The target is a peptidase C58 YopT-type domain-containing protein from Pseudomonadota.

Target sequence: MEALVPGSQRHASAAVRQKEYENLKVHLRRQGAGPSEADFAAQNTMLQKAGLAPSGKEKVYKVGEPNFSRMLTKITADGSNHLLSLYFAEGGAHTVATSAMDGNTTLFDPNFGEFTVQSDQIDDLFRSLANRYSNPNRQHFTTVTTQKVT

Starting binder sequence: PSLPERIREVAPGATEDQVRSALRTLRIAQENGLSPDHFLEYAFGRVSIDFPGEPDIARRVRDVLLVEYLQ

Co-folded model of the target and the binder:
């Protein structure tokens, strides 16, 4: 664990970023945004502050359709980073991030943490993630959108 | 009536940002060539974020967008 020296600065920086994100959500809710709207807008604002911008159009995929495997191929391409929005049949959405390098793909879900799998295991990872949302929460994501990030 | 006006007819308290977001939802669906069934799922998910806690309004806005999408 690298936390002793560079981790101290990294942990302090992460805590500041988490605090900024939460404060922005509170601010947006005080201005009339609902919780999901505030969450989504705050995530977009933090990306802009980090200098990250989508490099392409938002692509839309349906879980269970043949084109979903095309999405899996794109997010597992080495050197690629994506934001994925999971849209639930019950309404609402949730954002996760993916990063692919050296034949591995990492998915970060703020609800469940970070998962790294071999890129050819990405379908299994998505099935596991789907189960995590469906079993305790009865949420079923049916649409996933992607935006490449650089 | 314009599409923004039709949206406000079913969502009278909609802000400019909410109307713009609904229009963006339609544009993204058009760019991706979604089937009508997929449009209904996608648009509901997206619009429900814009109108949190208001699923009946979100469904009505979705339906307004669907009429335009099928044109």
């Amino acid at each position: 664990m690298e936390a002793l020296v560079p981790g101290s600065q990294r942990h302090a920086s992460a805590a500041v970023r988490q605090k900024e994100y939460e404060n922005l959500k509170v601010h947006l809710r005080r201005q009339g945004a609902g919780p999901s709207e505030a969450d989504f807008a705050a995530q977009n604002t933090m990306l802009q502050k980090a200098g990250l911008a989508p490099s392409g159009k938002e692509k839309v995929y349906k879980v269970g359709e043949p084109n979903f495997s095309r999405m899996l191929t794109k997010i597992t391409a080495d050197g690629s980073n994506h934001l994925l929005s999971l849209y639930f049949a019950e309404g609402g959405a949730h954002t996760v991030a993916t990063s692919a390098m050296d034949g591995n793909t990492t998915l970060f879900d703020p609800n469940f943490g970070e998962f790294t799998v071999q890129s050819d295991q990405i379908d299994d990872l998505f099935r596991s993630l789907a189960n995590r949302y469906s079993n305790p929460n009865r949420q079923h994501f049916t649409t996933v959108t992607t935006q490449k990030v650089t | 009536p314009s599409l923004p006006e039709r949206i406000r007819e079913v969502a009278p308290g909609a802000t400019e940002d909410q109307v713009r977001s609904a229009l963006r939802t339609l544009r993204i669906a058009q760019e991706n060539g979604l089937s009508p069934d997929h449009f209904l799922e996608y648009a509901f998910g997206r619009v429900s974020i814009d109108f949190p806690g208001e699923p009946d309004i979100a469904r009505r806005v979705r339906d307004v967008l669907l009429v335009e999408y099928l044109q």

Nothing here has been tested in the lab, so every structure and every effect on binding is a model's prediction.

What happens when L3I and R24Y are made together? The binder's Leu3, in helix 1, and Arg24, in helix 2, have no lasting contact with the target. Predicted binding is weaker, and the starting binder remains the working design. The variant cannot be placed reliably on the target, and the old contacts do not explain why.

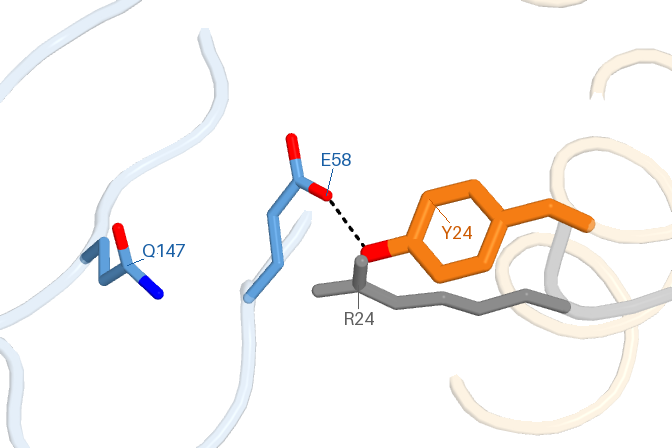
R24Y is shown near the target's Glu58 and Gln147, with the old side chain gray, the new one orange and target residues blue. These views use one predicted model apiece and draw its polar contacts as dashes; some don't hold up in repeat predictions, and the text doesn't count them.

What does L66F do? Leu66 lies in the binder's helix 4 and makes no regular target contact. Predicted binding is about the same, and the change is not kept. Phe66 also stays clear of the target. The hydrogen bond from the binder's Arg46 to the target's Tyr87 disappears, apparently at little cost.

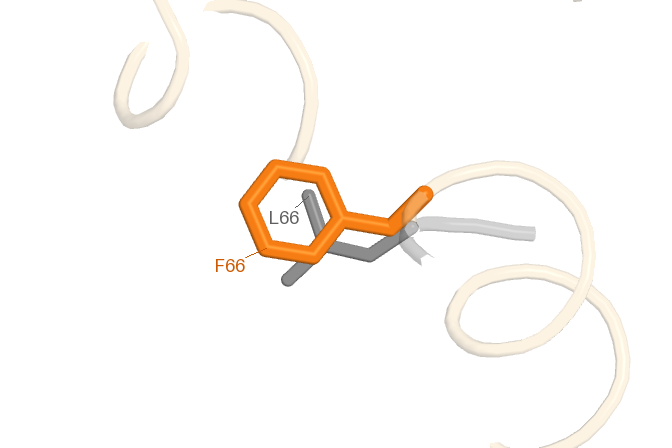
L66F is shown with no target residue close enough to draw.

How does the binder fare with Y42M and R46Q, both in helix 3? Tyr42 rests against the target's Val60, Tyr87 and Thr143. Arg46 forms a salt bridge with the target's Glu58, and both packs against and hydrogen-bonds to its Tyr87. This design scores below the working design and has no dependable pose. Losing a broad aromatic surface, a positive charge or both could be responsible.

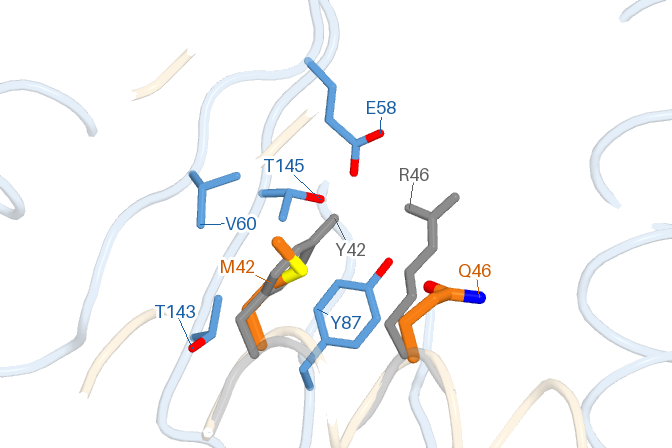
Y42M and R46Q are laid onto the earlier pose, with the target's Glu58, Val60, Tyr87, Thr143 and Thr145.

What if R24Y is paired with G45A? Arg24 has no stable target contact, while Gly45, in helix 3, only grazes the target's Tyr87, Phe88, Gly91 and Gly92. Predicted binding is much stronger, and both changes enter the working design. Tyr24 brushes the target's Phe40 and Glu58. Ala45 packs against Tyr87 and makes a backbone-to-backbone hydrogen bond with Gly92, while the binder's Ser48 loses its own bond to that backbone. Alanine's methyl group plausibly fills a small gap and steadies the helix, but neither change is tested alone, so the credit stays with the pair.

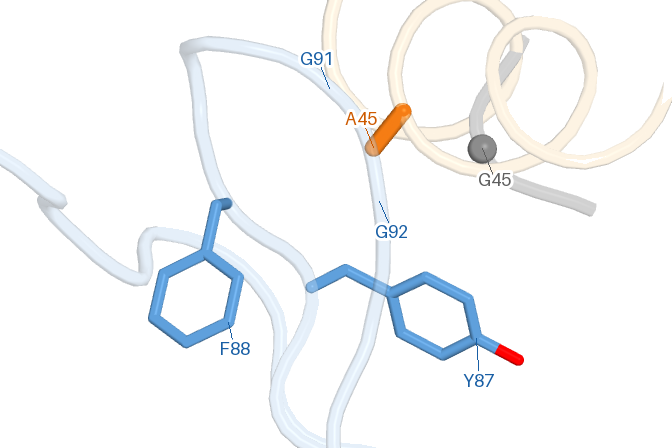
G45A is shown with the target's Tyr87, Phe88, Gly91 and Gly92.

What is the effect of N32F with R46Q? Asn32, in helix 2, hydrogen-bonds to the backbone of the target's Glu58 and Val60 and lies against Lys59 and Val60. Arg46 engages the target's Glu58 and Tyr87. The pair is predicted to weaken binding greatly and is dropped. No clear binding mode emerges. A phenylalanine side chain cannot make asparagine's hydrogen bonds, though the simultaneous loss of arginine leaves its share of the damage uncertain.

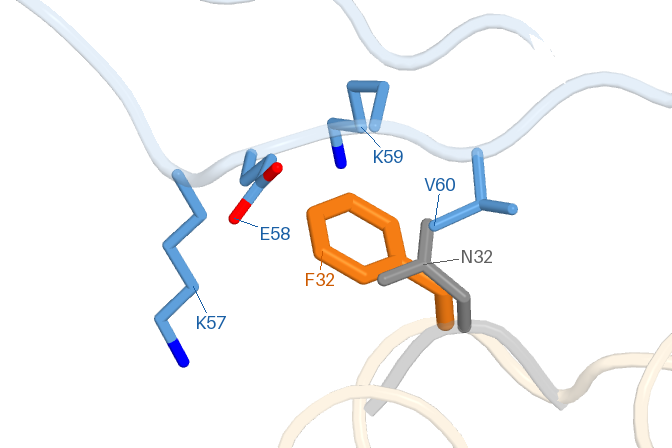
N32F is laid onto the earlier pose, with the target's Lys57, Glu58, Lys59 and Val60.

What does R46Q do by itself? It replaces the arginine that pairs with the target's Glu58 and both stacks against and hydrogen-bonds to Tyr87. The design scores far below the working design, again without a trustworthy pose. Glutamine is polar but shorter and neutral, which suggests that reach or charge matters here. This change alone could account for the previous result, which therefore says little about Asn32.

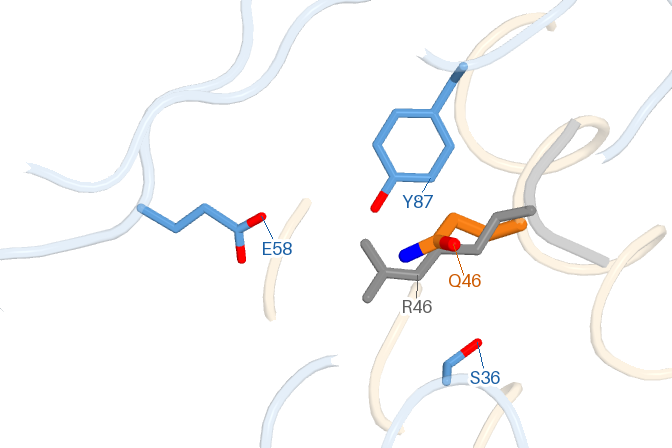
R46Q is shown with the target's Ser36, Glu58 and Tyr87.

How does T15N affect the binder? Thr15 sits in a loop with no persistent target contact. Predicted binding is stronger, and the change joins the working design. Asn15 makes no regular contact either, so the interface does not explain the gain. An effect on the binder's own loop shape is one possibility.

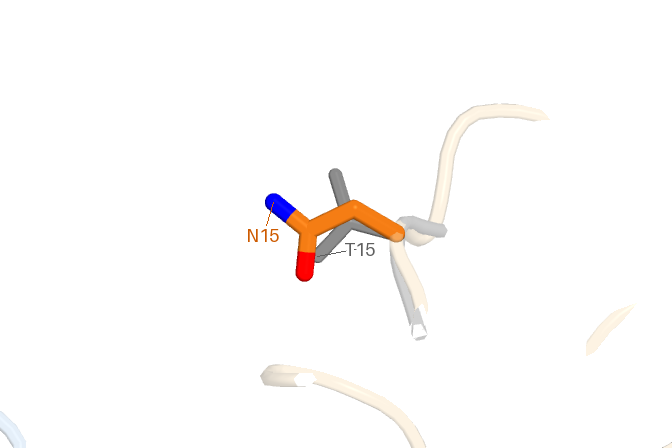
T15N is shown with the old binder laid onto the new pose and no target residue near enough to draw.

What comes of combining N32V and A45Y? Asn32 bonds to the target's backbone at Glu58 and Val60, and Ala45 sits against its Tyr87 while sharing a backbone hydrogen bond with Gly92. The design scores well below the working design, and its position on the target is uncertain. Valine gives up the hydrogen-bonding amide, and tyrosine is probably too large for the space at position 45. Either could be enough.

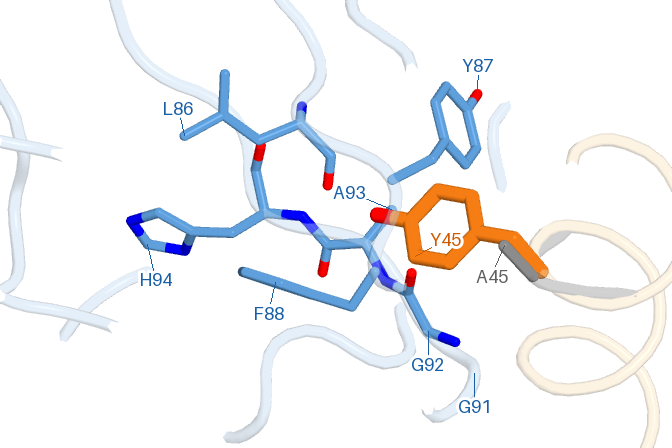
A45Y is laid onto the earlier pose, with target residues including Tyr87, Phe88, Gly91 and Gly92.

What about P52K? Pro52, in the loop after helix 3, makes only glancing contact with the target's Glu37. The change is predicted to weaken binding and is set aside. Lys52 forms no lasting contact despite the acidic residue nearby, and the binder's Ser48 stops packing against the target's Gly91. Proline's rigidity may help hold the end of helix 3 in place.

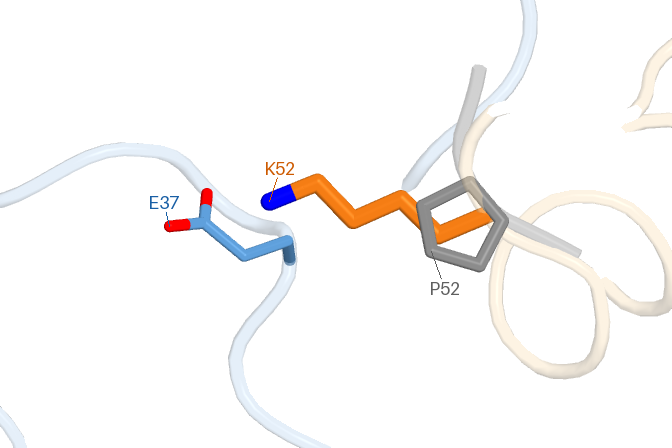
P52K is shown with the target's Glu37.

Where do S21A and R46H lead? Ser21, in helix 2, has no consistent target contact, while Arg46 has its salt bridge to the target's Glu58 and its hydrogen bond and packing with Tyr87. Predicted binding is weaker, so neither change is kept. His46 still packs against Tyr87 but makes neither polar link. Ala21 skims the target's Ser36, and the binder's Asp17 and Asp50 gain contacts with the target's Glu37 and Ser36, respectively. These additions seem not to make up for the arginine, although the two changes are not separated.

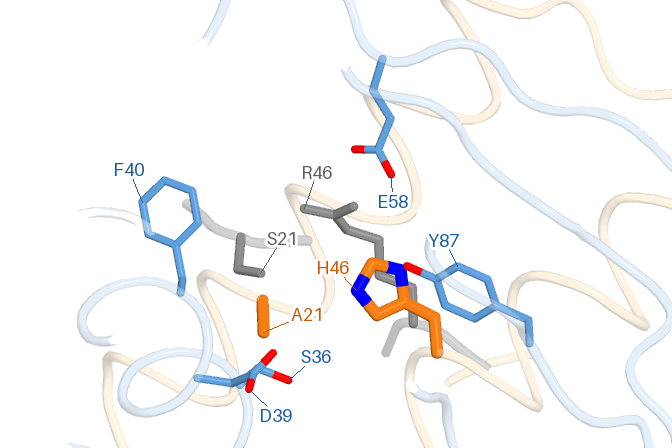
R46H and S21A are shown with the target's Ser36, Asp39, Phe40, Glu58 and Tyr87.

How do R46L and S48L perform together? Both are in helix 3, where Arg46 meets the target's Glu58 and Tyr87, and Ser48 lies against its Gly91. Predicted binding is far weaker, with no reliable pose, and the pair is discarded. Leucine cannot supply arginine's polar contacts, and at position 48 it may crowd the target's loop, but the result cannot be assigned to either alone.

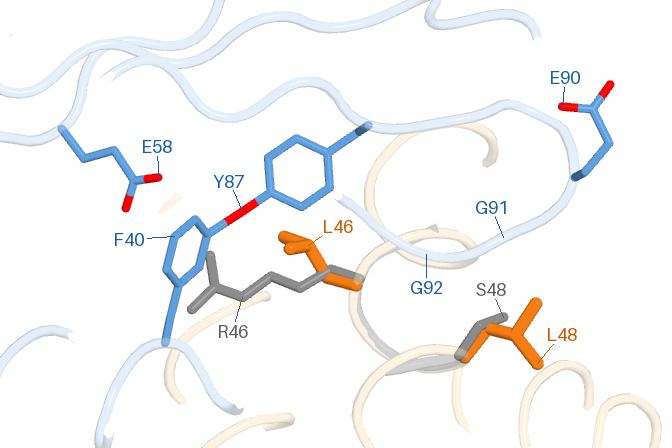
R46L and S48L are laid onto the earlier pose, with target residues including Glu58, Tyr87 and Gly91.

What does I49E bring? Ile49, in helix 3, packs against the target's Glu37, Gly92 and Ala93. This design scores far below the working design. Glu49 still touches Gly92 and Ala93 and even adds a hydrogen bond to the Ala93 backbone, but the Glu37 contact is gone. That bond probably cannot repay the cost of putting a negative charge in a partly buried spot near an acidic target residue.

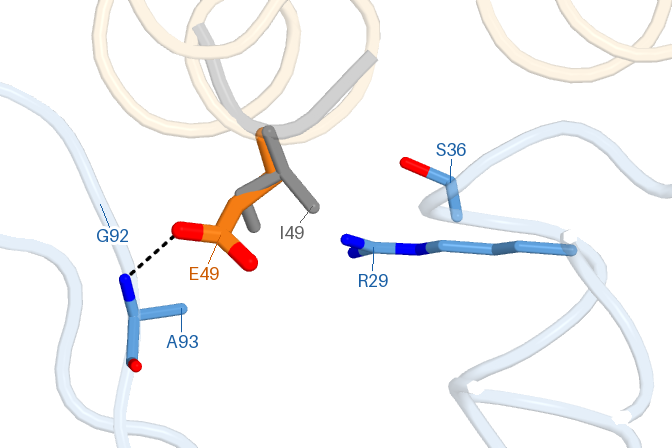
I49E is shown with the old binder laid onto the new pose, beside the target's Arg29, Ser36, Gly92 and Ala93.

How does methionine compare with arginine in R46M? Arg46 reaches the target's Glu58 with its charged tip while packing against and hydrogen-bonding to Tyr87. The change is predicted to weaken binding sharply and is not adopted. The variant finds no settled pose. Methionine is long and flexible too, so those qualities appear insufficient without arginine's flat, charged end group.

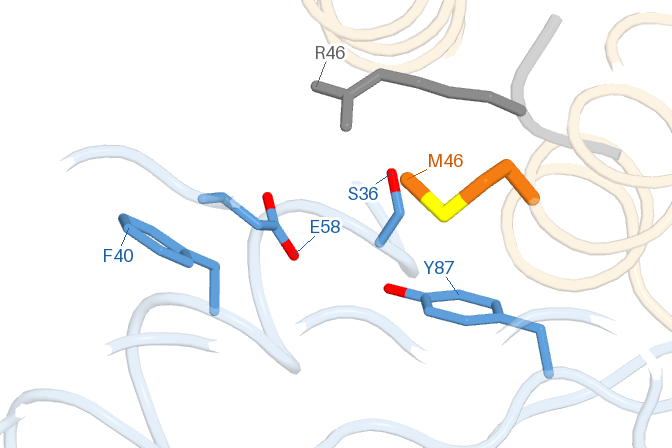
R46M is shown with the target's Ser36, Phe40, Glu58 and Tyr87.

And what of an aromatic ring, as in R46F? The arginine being replaced has the same links to the target's Glu58 and Tyr87. Predicted binding is much weaker, the pose is unreliable, and Arg46 stays. A ring could in principle stack against Tyr87, but phenylalanine offers no polar group to this partly acidic patch, which may be why it suits the site poorly.

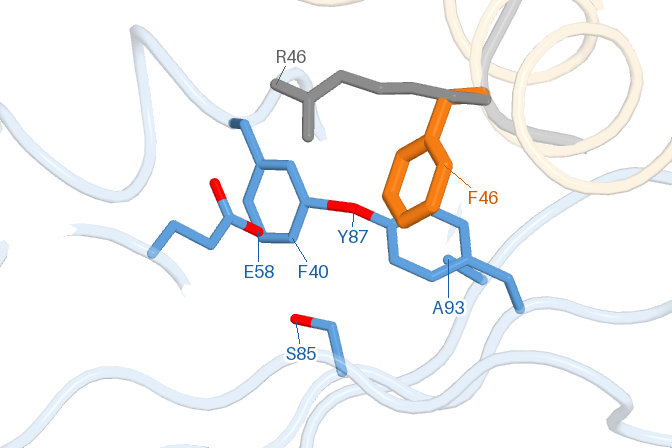
R46F is laid onto the earlier pose, with the target's Phe40, Glu58, Ser85, Tyr87 and Ala93.

What follows from V64A? Val64 is in helix 4, without sustained target contact. The design scores above the working design and takes its place. Ala64 does not engage the target either, so direct contacts offer no explanation. Alanine favors helices more than valine does and may help the binder hold its shape. In this model, the binder's Arg46 still packs against the target's Tyr87, but its salt bridge and hydrogen bond are no longer seen.

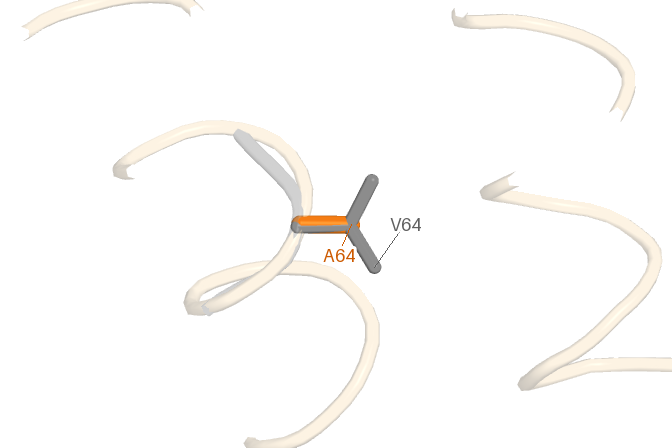
V64A is shown with the old binder laid onto the new pose and no target residue within drawing range.

What is the result of E41Y? Glu41, in helix 3, forms a salt bridge with the target's Lys62 and rests against Thr142. The change is predicted to weaken binding severely and is left behind. The model can no longer place the binder with confidence. Tyrosine removes the negative charge and adds bulk, so the likely cause is the lost pairing with Lys62, perhaps with crowding as well.

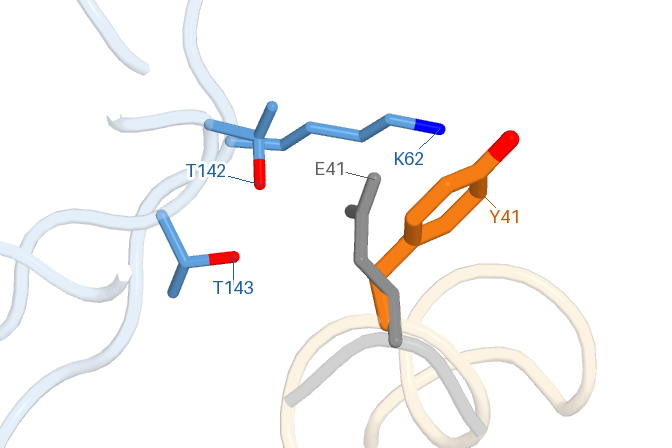
E41Y is shown with the target's Lys62, Thr142 and Thr143.

How do F44R and I49L turn out? In helix 3, Phe44 covers the target's Gly91, and Ile49 now packs against its Ser36, Gly92 and Ala93. The design scores far below the working design. Arg44 makes no lasting contact, and Leu49 touches the target's Phe40 and Gly92. The binder also loses Ala45's backbone bond to Gly92 and Ser48's packing against Gly91. Together the changes seem to loosen the helix's fit on this target loop, though their separate effects are unknown.

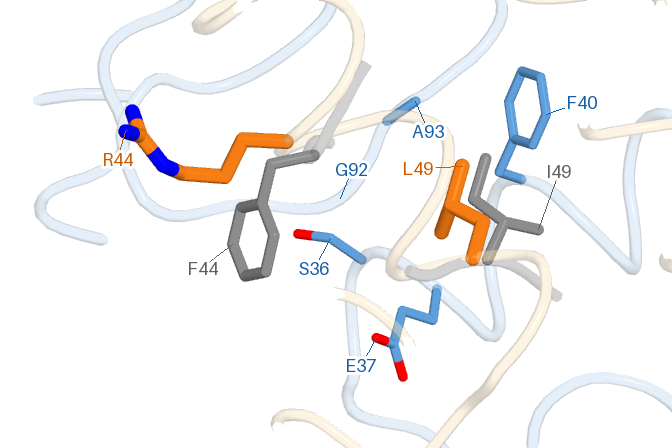
I49L and F44R are shown with the old binder laid onto the new pose, beside the target's Ser36, Glu37, Phe40, Gly92 and Ala93.

What happens with L34A and R46V? Leu34, in the loop between helices 2 and 3, leans on the target's Val60, and Arg46 packs against its Tyr87. Predicted binding is far weaker, no convincing pose is found, and the working design stands. Both changes shorten a side chain that touches the target, so lost packing at either site is a plausible cause.

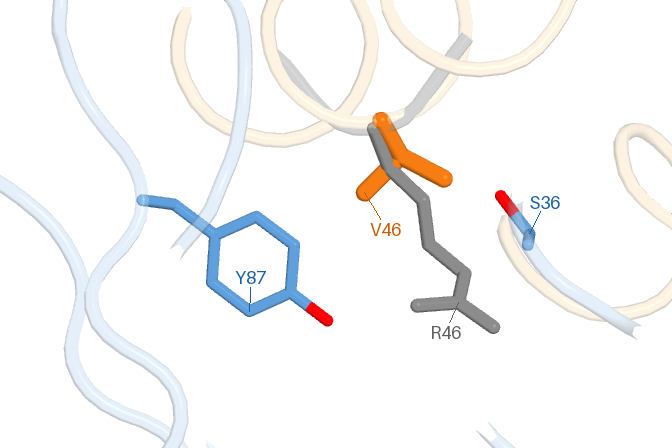
R46V is shown with the target's Ser36 and Tyr87.

What does A45V do? Ala45 packs against the target's Tyr87, and its backbone hydrogen-bonds to that of Gly92. The change is predicted to weaken binding greatly and is not kept. Val45 still touches Tyr87, but the backbone bond is lost, as is the packing of the binder's Ser48 against the target's Gly91. The branched side chain probably holds the helix too far from the loop, in keeping with the poor showing of the design containing Tyr45.

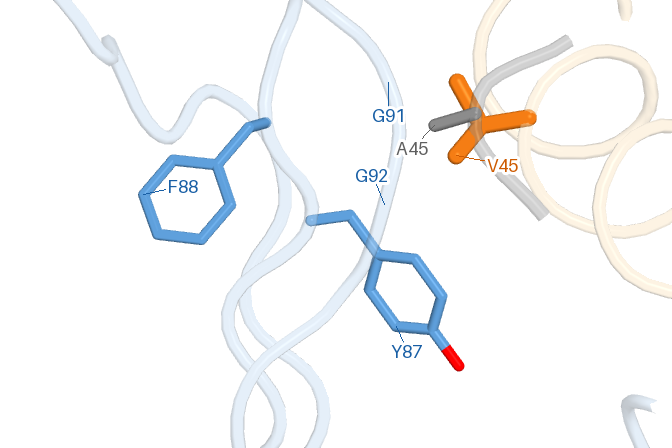
A45V is shown with the target's Tyr87, Phe88, Gly91 and Gly92.

The best design overall carries T15N, R24Y, G45A and V64A. It scores far above the starting binder and has a confidently predicted interface, in which its Tyr24 now hydrogen-bonds to the target's Glu58.

Final binder sequence: PSLPERIREVAPGANEDQVRSALYTLRIAQENGLSPDHFLEYAFARVSIDFPGEPDIARRVRDALLVEYLQ

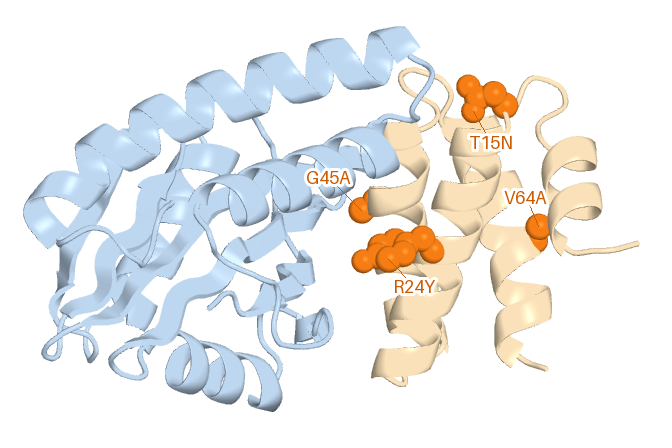
The final complex is shown with the target pale blue, the binder pale orange and the side chains that differ from the start as orange spheres.

The predictions favor a binder whose helix 3 fits closely against the target's Tyr87 and its loop from Gly91 to Ala93. They favor alanine at binder position 45, small enough to let the backbones bond. At 46 they favor arginine, since every design replacing it scores lower, although its salt bridge is not present in every model. Position 41 appears to need a negative charge facing the target's Lys62, and position 49 a nonpolar side chain such as isoleucine.

Around these, the binder's Phe44 and Ser48 cover the target's Gly91, Tyr42 packs against Tyr87, Leu34 rests on Val60, Asn32 bonds to the backbone of Glu58 and Val60, and His38 meets Lys62 and Thr143. These contacts, like that of Tyr24, look worth preserving, but none of these residues is changed in isolation. Away from the interface, the predictions favor Asn15 and Ala64 for reasons the contacts do not reveal. They argue against extra bulk at 45, replacing the charged residues at 41 and 46, adding a negative charge at 49, and exchanging Pro52 for lysine.